Substitutions in an antibody Fv against Silvanigrella heme oxygenase

A histidine lay among hydrophobic side chains in the largely helical site that this antibody Fv was modelled against. The target was heme oxygenase from Silvanigrella, possibly a single domain of it. Every structure and binding outcome here was predicted by computer, not measured.

Target sequence: MNPEINKLDLSEKISLLLKSATSQLHDEVEQINIMSKSKPTIDNYIDYLKVLFKIFIPLEQKLLNYSEWKQNNFNFNLTKRVQHLIMDIHNLNVNKNEIIFSTNLPNIDSFEKALGIYYVLEGSSLGGQFLFKKMLLNYSDQLENKLNYLYGFGKETFKEWKIFIDNINNYAEINSAKKIDILNSALETFECFIYEFNEVKK

Starting Fv: VH: EVQLVESGGGLVQPGGSLRLSCAASGFLSGGPYMHWVRQAPGKGLEWVAYIDPVLDETYYADSVKGRFTISADTSKNTAYLQMNSLRAEDTAVYYCARGQFGFFGSSTRAHYWGQGTLVTVSS VL: DIQMTQSPSSLSASVGDRVTITCRASQSIGTALAWYQQKPGKAPKLLIYSASFLASGVPSRFSGSRSGTDFTLTISSLQPEDFATYYCQQTFLGKITFGQGTKVEIK

This is the structural model for those sequences.
């Protein structure tokens, strides 16, 4: 069992377990994330979007195929996020055909693993409105219609997050084995982001 | 660019109540955890409570559980600490603190701090 | 509950000295540890997060390290503005516990 998971009380809600298990990798991503600077450049923003493209595009394609999203009343929001990301890449004149997908993607062979991946991908967008405002204040004319991913769902962003968290808590309540797979896939997805943020700096 | 302003401290008798407020500026509604940390005169820091304002999930130190209630109004970017059944040992400067927004939302570490508000519980 | 044992409780040092403060967790917390500096009459200031990462704007003379459940804050060459009280904090599992503090005084 992953050391981050060994110290957890698996009787607890999956949302608290996810928060606890991923907190260290979250801090590591924050340390290395190029957009964490006080004034990120437009080139920093382009590199950030390339990292997202390398991870979100292939994972969204795989996650979309699970019928369990509808069966368990989850809203599947990644398709819209991918559409926004592609739009931003295009509007920044970045050739998306030159962006090679990550070779470090988490393994996905169950809906539980899809849930753990989704937690990280959706969670990665929660800071978007803050970053949106920061980039708009610094570069307004240059980034008009190029911040669609960061804007996300506007006012609905946190409502959608709460809906997801309520649903994953309901889904995982009855089985500790479901919790372990969700937790492991979330950790693997964070590790993928850490790898790709380190690579984009080279 | 983040500023936290505490209010609501003062003198109160044992058994009384106070409500502290922490208004934040520079954030959008929703976002990072909000904390209350206290420091008794001449003593160290003691964490009191935190809230996840998006999920409305609350956590308390054992010393205040059942007596204190943390809450948030995300539309006003403000956290509150309702303190009931106050005791002399609750006398302290009460700080609010808040995490920083990042790539994956907010962290639980206390990056931004207010200047504190004094609560004195005395007969 | 997780207890944080911080040592020493105080120390006296001269400008230029290397200063080491330790914090021990009663159980494993991974790297979920932060260090804060507090000057009299002021709010605490975050120095180190995740055991070893410098917070923005913190001078490079500050460093943090971990060995198992033992955590260390080091000031490589003490400066006049570094005379303060230092606290460790653990944030594991949504519980937050501070150490008792270490007062660094001028000799």
């Amino acid at each position: 069992m992953n050391p981050e998971i060994n110290k957890l009380d698996l009787s607890e809600k999956i949302s608290l377990l996810l928060k606890s298990a991923t907190s260290q990798l979250h801090d590591e991503v924050e340390q290395i994330n190029i957009m964490s600077k006080s004034k990120p450049t437009i080139d920093n923003y382009i590199d950030y979007l390339k990292v997202l493209f390398k991870i979100f595009i292939p994972l969204e394609q795989k996650l979309l195929n699970y019928s369990e999203w509808k069966q368990n009343n989850f809203n599947f929001n990644l398709t819209k996020r991918v559409q926004h990301l592609i739009m931003d890449i295009h509007n920044l004149n970045v050739n998306k055909n030159e962006i090679i997908f990550s070779t470090n993607l988490p393994n996905i062979d169950s809906f539980e693993k899809a849930l753990g991946i989704y937690y990280v991908l959706e969670g990665s967008s929660l800071g978007g409105q803050f970053l949106f405002k920061k980039m708009l204040l610094n570069y307004s004319d240059q980034l008009e219609n190029k911040l669609n991913y960061l804007y996300g769902f506007g006012k609905e962003t946190f409502k959608e997050w709460k809906i997801f968290i309520d649903n994953i808590n309901n889904y995982a309540e009855i089985n500790s084995a479901k919790k372990i797979d969700i937790l492991n896939s979330a950790l693997e997805t964070f590790e993928c982001f850490i790898y790709e943020f380190n690579e984009v700096k080279k | 660019e983040v500023q936290l302003v505490e209010s609501g401290g003062g003198l109160v008798q044992p058994g009384g109540s106070l409500r502290l407020s922490c208004a934040a500026s520079g954030f959008l509604s929703g976002g990072p955890y909000m904390h209350w940390v206290r420091q008794a005169p001449g003593k160290g820091l003691e964490w009191v409570a935190y809230i996840d304002p998006v999920l409305d999930e609350t956590y308390y130190a054992d010393s205040v559980k059942g007596r204190f209630t943390i809450s948030a109004d995300t539309s006003k970017n403000t956290a509150y600490l309702q303190m009931n059944s106050l005791r002399a040992e609750d006398t302290a400067v009460y700080y609010c603190a808040r995490g920083q927004f990042g790539f994956f939302g907010s962290s639980t570490r206390a990056h931004y701090w207010g200047q504190g508000t004094l609560v004195t519980v005395s007969s | 509950d997780i207890q944080m044992t911080q040592s020493p409780s105080s120390l006296s040092a001269s400008v230029g000295d290397r200063v080491t403060i330790t914090c021990r967790a009663s159980q494993s917390i991974g790297t979920a540890l932060a260090w804060y500096q507090q000057k009299p009459g002021k709010a605490p200031k975050l120095l180190i997060y995740s055991a070893s990462f410098l917070a923005s704007g913190v001078p490079s003379r500050f460093s943090g390290s971990r060995s198992g459940t033992d955590f260390t804050l080091t000031i490589s060459s003490l400066q006049p503005e570094d005379f303060a009280t230092y606290y460790c904090q653990q944030t594991f599992l949504g519980k937050i516990t501070f150490g008792q503090g270490t007062k660094v005084e001028i000799k």

Numbering is sequential along each chain. Antibody residues carry VH or VL, and all others belong to the target.

The histidine was H26. In CDR-H3, VH F104 rested against it, V120 and F190, while VH F103 lay against Y48, F193 and F197. CDR-H2 met K13, K19 and I165, and CDR-L2 met D27. Each candidate was built on the running best, initially the starting Fv, and compared with it.

With VH S29N + VH L55I + VL L93V, the first candidate was predicted to bind as before. VH N29 only grazed F158, as serine had, and VH I55 kept leucine's place against K162 and I165. In CDR-L3, VL V93 exchanged packing against S20 for a backbone hydrogen bond to it, and touched L16 and K19. These conservative changes were not kept.

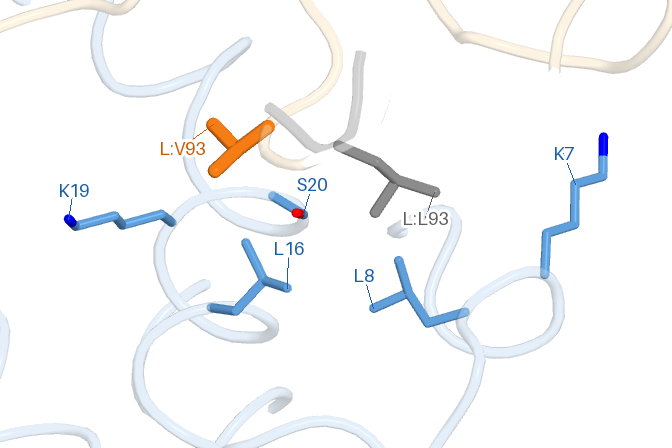
VL L93V near L16, K19 and S20, with the old side chain gray, the new one orange and target residues blue. Throughout, dashed lines are the polar contacts of just the one model drawn; the text goes by what most predictions agree on, which may be fewer bonds.

The short version for VL F92L was likely no change in binding. Leucine lay against K7 as phenylalanine had, suggesting that this CDR-L3 contact did not need a ring. The starting Fv stayed.

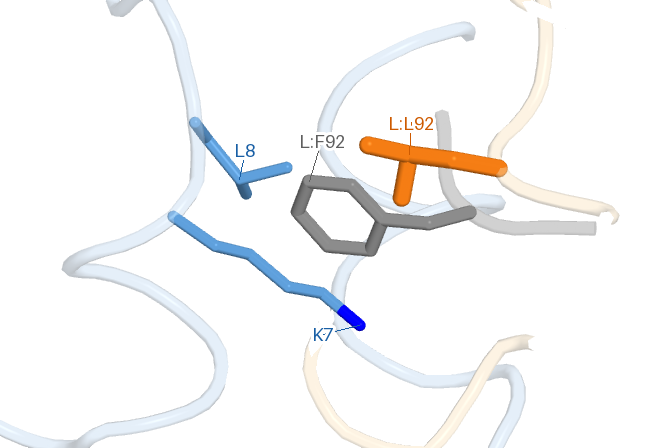
VL F92L beside K7 and L8.

According to the model, VH E57Q + VL F53Q + VL L93H greatly diminished binding, and it was dropped. Neutral VH Q57 lost the salt bridges to K13 and K19. VL Q53 only brushed Q31, where phenylalanine had covered D27, E28 and Q31, and VL H93 found no lasting contact. Lost charge pairing and lost packing were both plausible causes, and could not be separated.

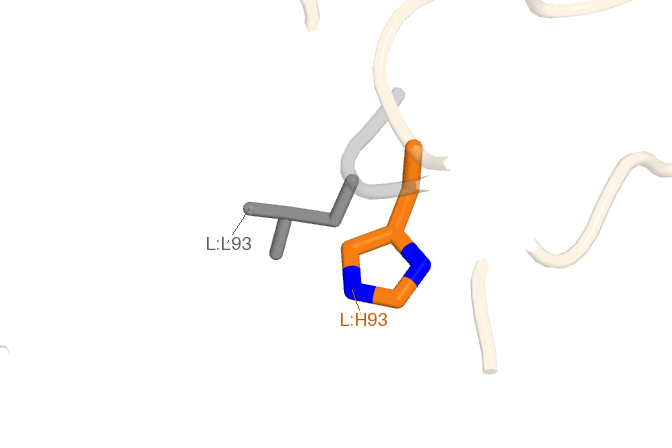
VL L93H, with the old binder overlaid on the new pose and no target residue near enough to draw.

In mutant VH D52E, predicted binding was preserved. The longer acid in CDR-H2 lost the salt bridge to K19 and found no replacement, so that bridge apparently contributed little. It was not retained.

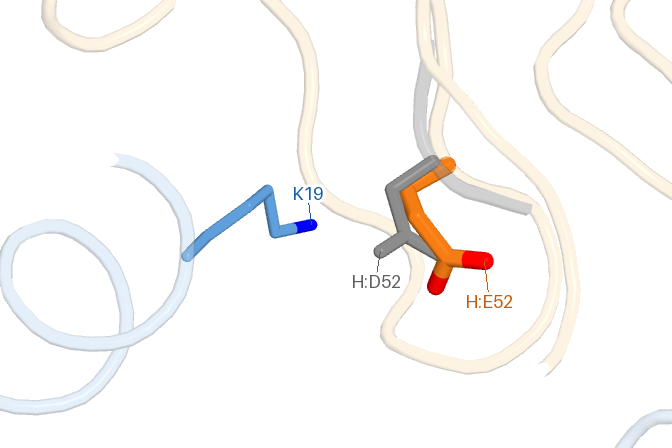
VH D52E near K19.

The VL G94V variant, modelled with the target, seemed no different as a binder. Valine reached L16 and K19, where glycine had made no stable contact, but the hydrogen bond from VH Y33 to K19 and the packing of VL L93 against S20 disappeared. Gains and losses may have cancelled, and glycine stayed.

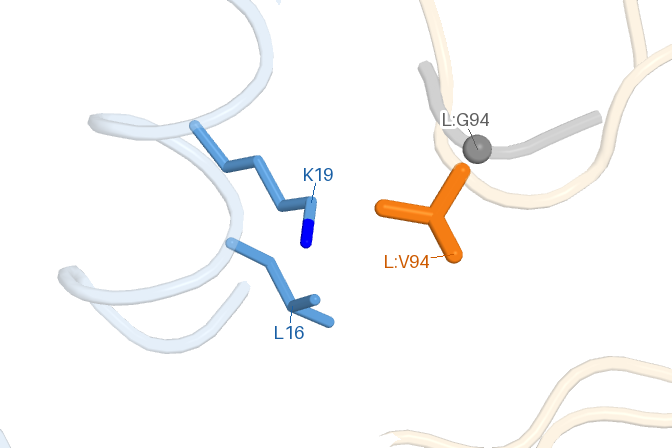
VL G94V beside L16 and K19.

Carrying VH F101A + VH F104M + VL S50K, the Fv was expected to bind less readily. VH A101 still touched F130, with a much smaller side chain. VH M104 stayed by H26 and F190 but exchanged V29, V120, S124 and F193 for Y119, G123 and W161. VL K50 gained a salt bridge to E28 and lost serine's hydrogen bond to D27. No one substitution could be blamed, and all were discarded.

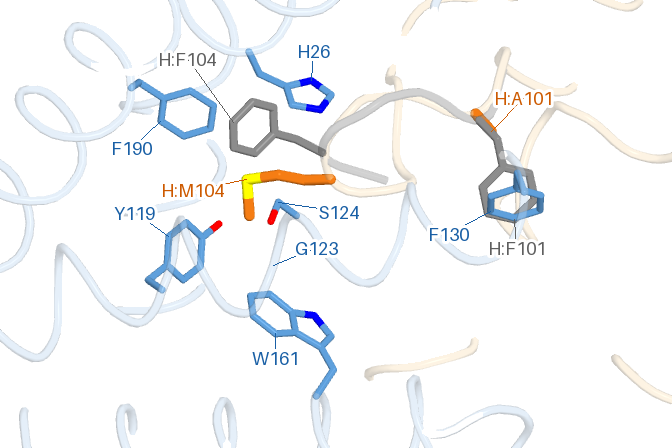
VH F104M and VH F101A among H26, Y119, F130, W161 and F190.

For VH F103L + VL G30S + VL S50R, the prediction came down to worse binding. VH L103 kept Y48 but left F193 and F197 for M35 and L131. VL S30 hydrogen-bonded to E4, while VL R50 paired with E28 and gave up the hydrogen bond to D27. The new polar contacts apparently did not repay the losses, so the starting Fv remained.

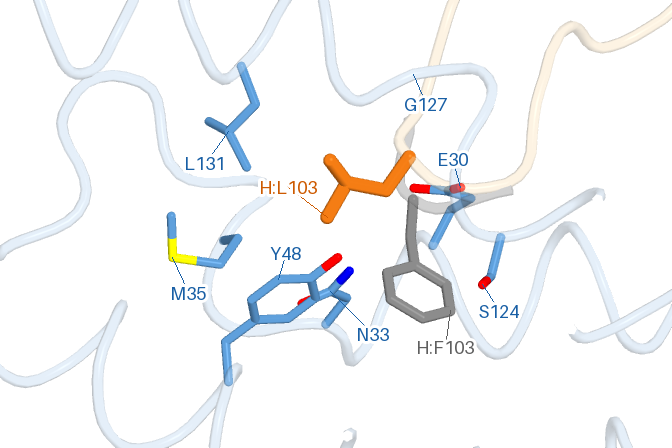
VH F103L near N33, M35, Y48 and L131.

From what the model said, VH Y33W likely had no effect on binding. Tryptophan in CDR-H1 lost both the packing and the hydrogen bond that tyrosine had made with K19. That contact also appeared dispensable, but the substitution was not adopted.

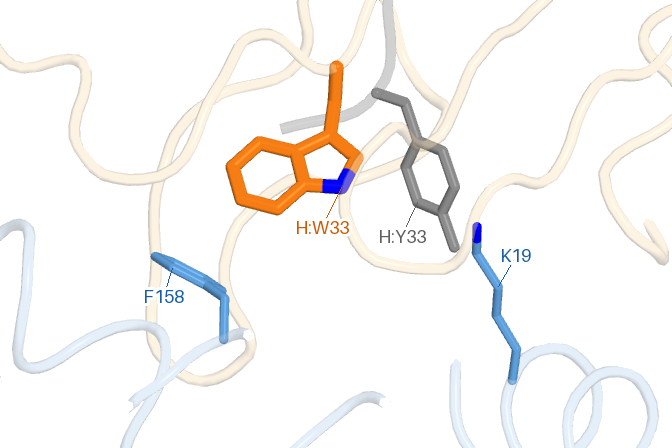
VH Y33W near K19 and F158.

With VL S50R alone, computed binding was diminished. Arginine lay against Q24 and D27 without serine's hydrogen bond to D27, and VL T31 lost its bond to Q24. Every lysine or arginine candidate here had lost the D27 bond, suggesting that a small hydroxyl suited this acidic patch better than a long positive side chain. Serine stayed.

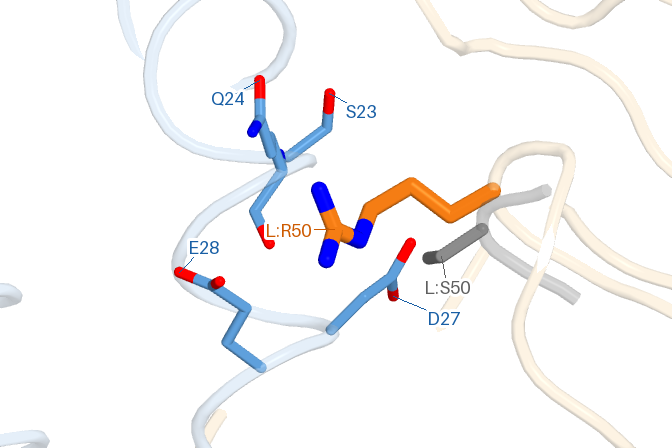
VL S50R beside Q24, D27 and E28.

Modelled in the complex, the VH F101Y variant seemed a stronger binder. Tyrosine kept phenylalanine's contact with F130 and also reached F158. Bridging these aromatic residues probably explained the gain, since the added hydroxyl showed no hydrogen bond in this model. This candidate became the running best.

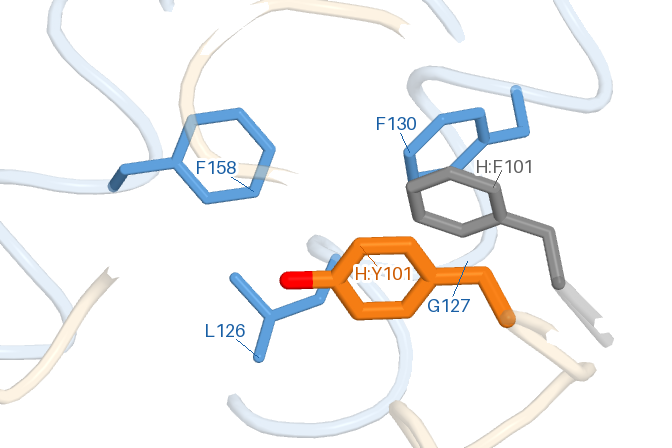
VH F101Y near L126, F130 and F158.

Given VH L55I on its own, the Fv was predicted to bind as before. Isoleucine met K162 and I165 just as leucine had, so the branching of the side chain seemed unimportant. The running best was unchanged.

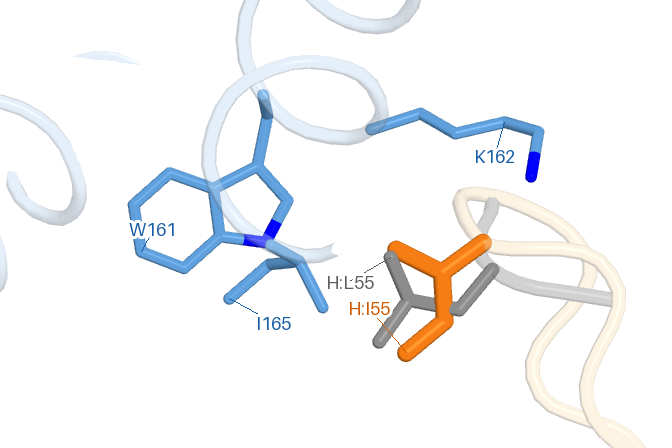
VH L55I beside W161, K162 and I165.

In brief, VH P32Y + VH F103M + VL F53L meant likely better binding. VH Y32, like proline, had no stable target contact. VH M103 retained Y48, S124, F193 and F197, and its backbone gained hydrogen bonds to L126 and G127, with VH G102 also bonding to G127. VL L53 kept D27 and Q31 but released E28. Flexible methionine may have let CDR-H3 settle against the helix, though its contribution was not isolated. All three were carried forward.

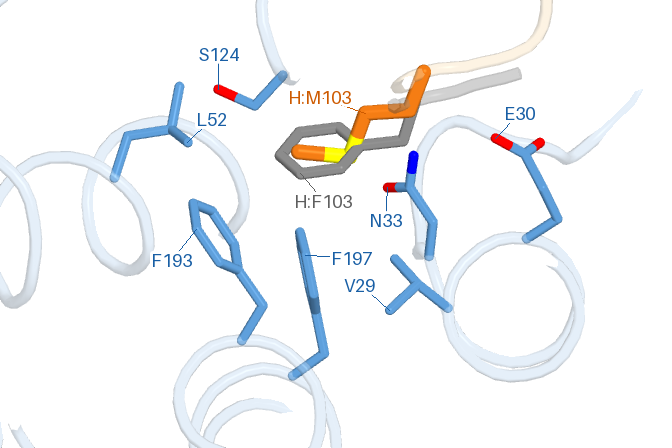
VH F103M among E30, S124, F193 and F197.

The model suggested that VH V54Y + VH L55W + VH M103L left binding about the same. In CDR-H2, VH Y54 added a contact with F130 and VH W55 one with F158. Leucine at VH 103 again left F193 and F197 and touched L131. The extra aromatic packing may have offset that loss, and the candidate was not kept.

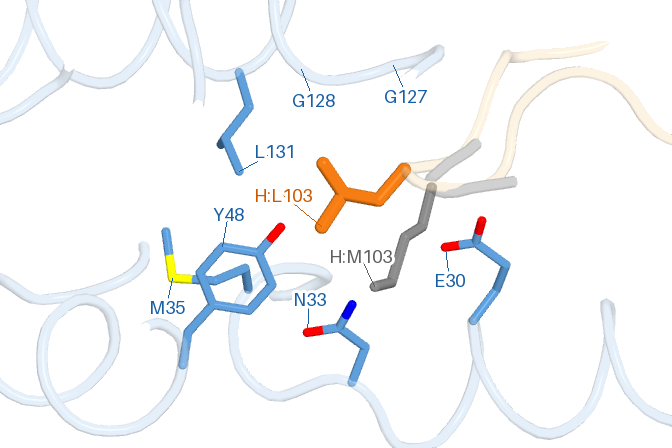
VH M103L near E30, Y48, G127 and L131.

Mutant VH S29F + VH V54P + VH L55I had reduced predicted binding. VH F29 merely skimmed F158, VH P54 kept valine's contact with it, and VH I55 matched leucine's contacts. Elsewhere, VH G102 lost its bond to G127. The contacts offered no clear explanation, although the earlier neutral result for VH L55I pointed toward the other substitutions. The running best stood.

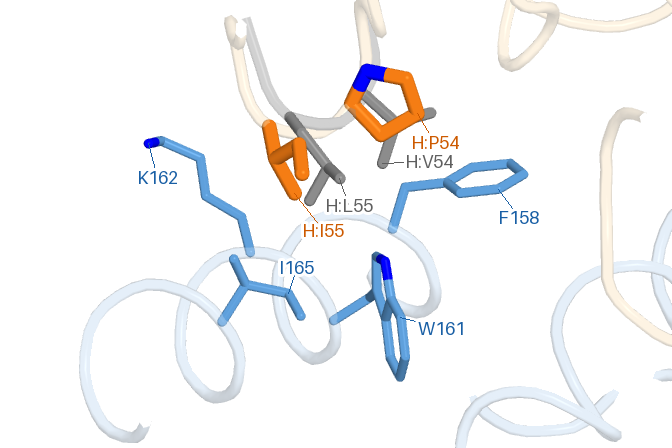
VH L55I and VH V54P beside F158, W161, K162 and I165.

In its modelled complex, VH G30D + VH T108I + VL G30L looked like a stronger binder. VL L30 in CDR-L1 rested against E4, which glycine had hardly reached. VH D30 only brushed F158, and VH I108, like threonine, made no lasting contact. Elsewhere, VH L28 gained L137, while VH Y101 traded its F158 contact for a hydrogen bond to the L126 backbone. Replacing glycines may have steadied the loops, but the credit could not be divided. This became the running best.

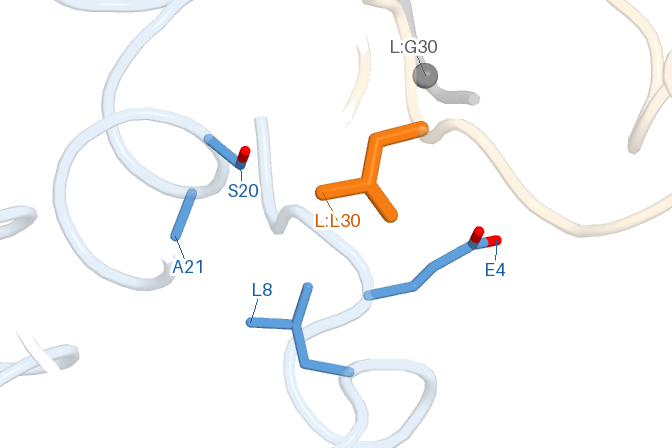
VL G30L near E4, L8, S20 and A21.

With VL L93W, the Fv was predicted to bind far less readily. Leucine had nestled against E12, L16 and L17, with a backbone hydrogen bond to S20. Tryptophan touched only L16 and S20, the pose shifted, and VH L28 lost F130, K134 and L137. The ring was probably too bulky for this spot, and it was discarded.

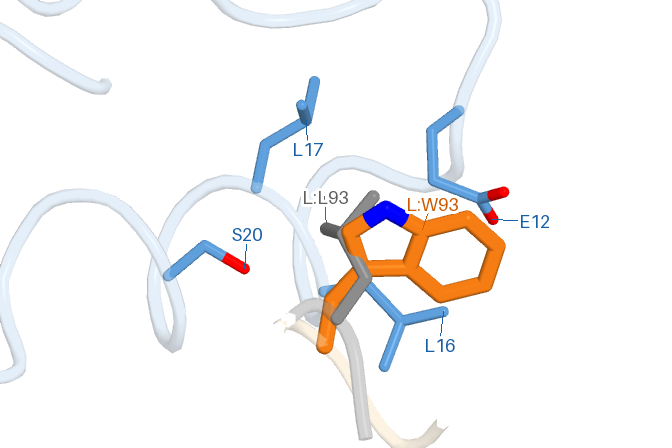
VL L93W beside E12, L16, L17 and S20.

The best design overall therefore carried VH G30D + VH P32Y + VH F101Y + VH F103M + VH T108I + VL G30L + VL F53L. It had a confidently modelled interface and far better predicted binding than the starting Fv.

Final Fv: VH: EVQLVESGGGLVQPGGSLRLSCAASGFLSDGYYMHWVRQAPGKGLEWVAYIDPVLDETYYADSVKGRFTISADTSKNTAYLQMNSLRAEDTAVYYCARGQYGMFGSSIRAHYWGQGTLVTVSS VL: DIQMTQSPSSLSASVGDRVTITCRASQSILTALAWYQQKPGKAPKLLIYSASLLASGVPSRFSGSRSGTDFTLTISSLQPEDFATYYCQQTFLGKITFGQGTKVEIK

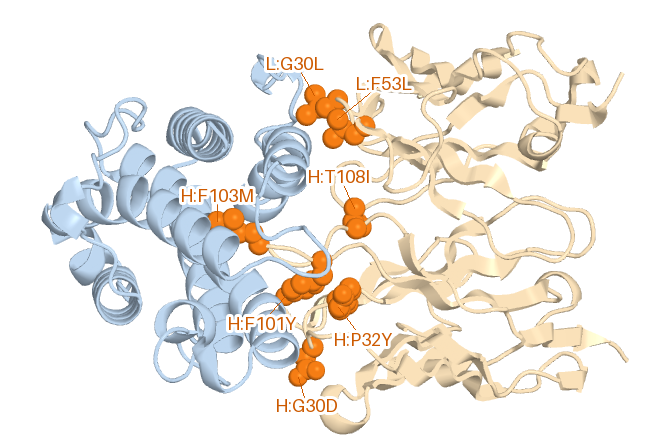
The final complex, with the target pale blue, the Fv pale orange and the substituted side chains as orange spheres.

For this target, the predictions favored a hydrophobic CDR-H3 at the core of the interface: tyrosine at VH 101 beside F130 and L126, methionine at VH 103 reaching Y48, F193 and F197, and phenylalanine at VH 104 against H26, V120 and F190. Of these, only the tyrosine was tested alone. Around that core they favored a compact aliphatic residue at VL 93, a small hydroxyl at VL 50 for D27, and leucine or isoleucine at VH 55. Less certainly, they supported an acid at VH 57 facing K13 and nonpolar side chains at VL 30 and VL 53.

The clearest things to avoid were a bulky ring at VL 93 and a long positive side chain at VL 50. The contacts with K19 from VH 33 and VH 52 could each be lost at little predicted cost, and adding a contact did not by itself make a candidate better.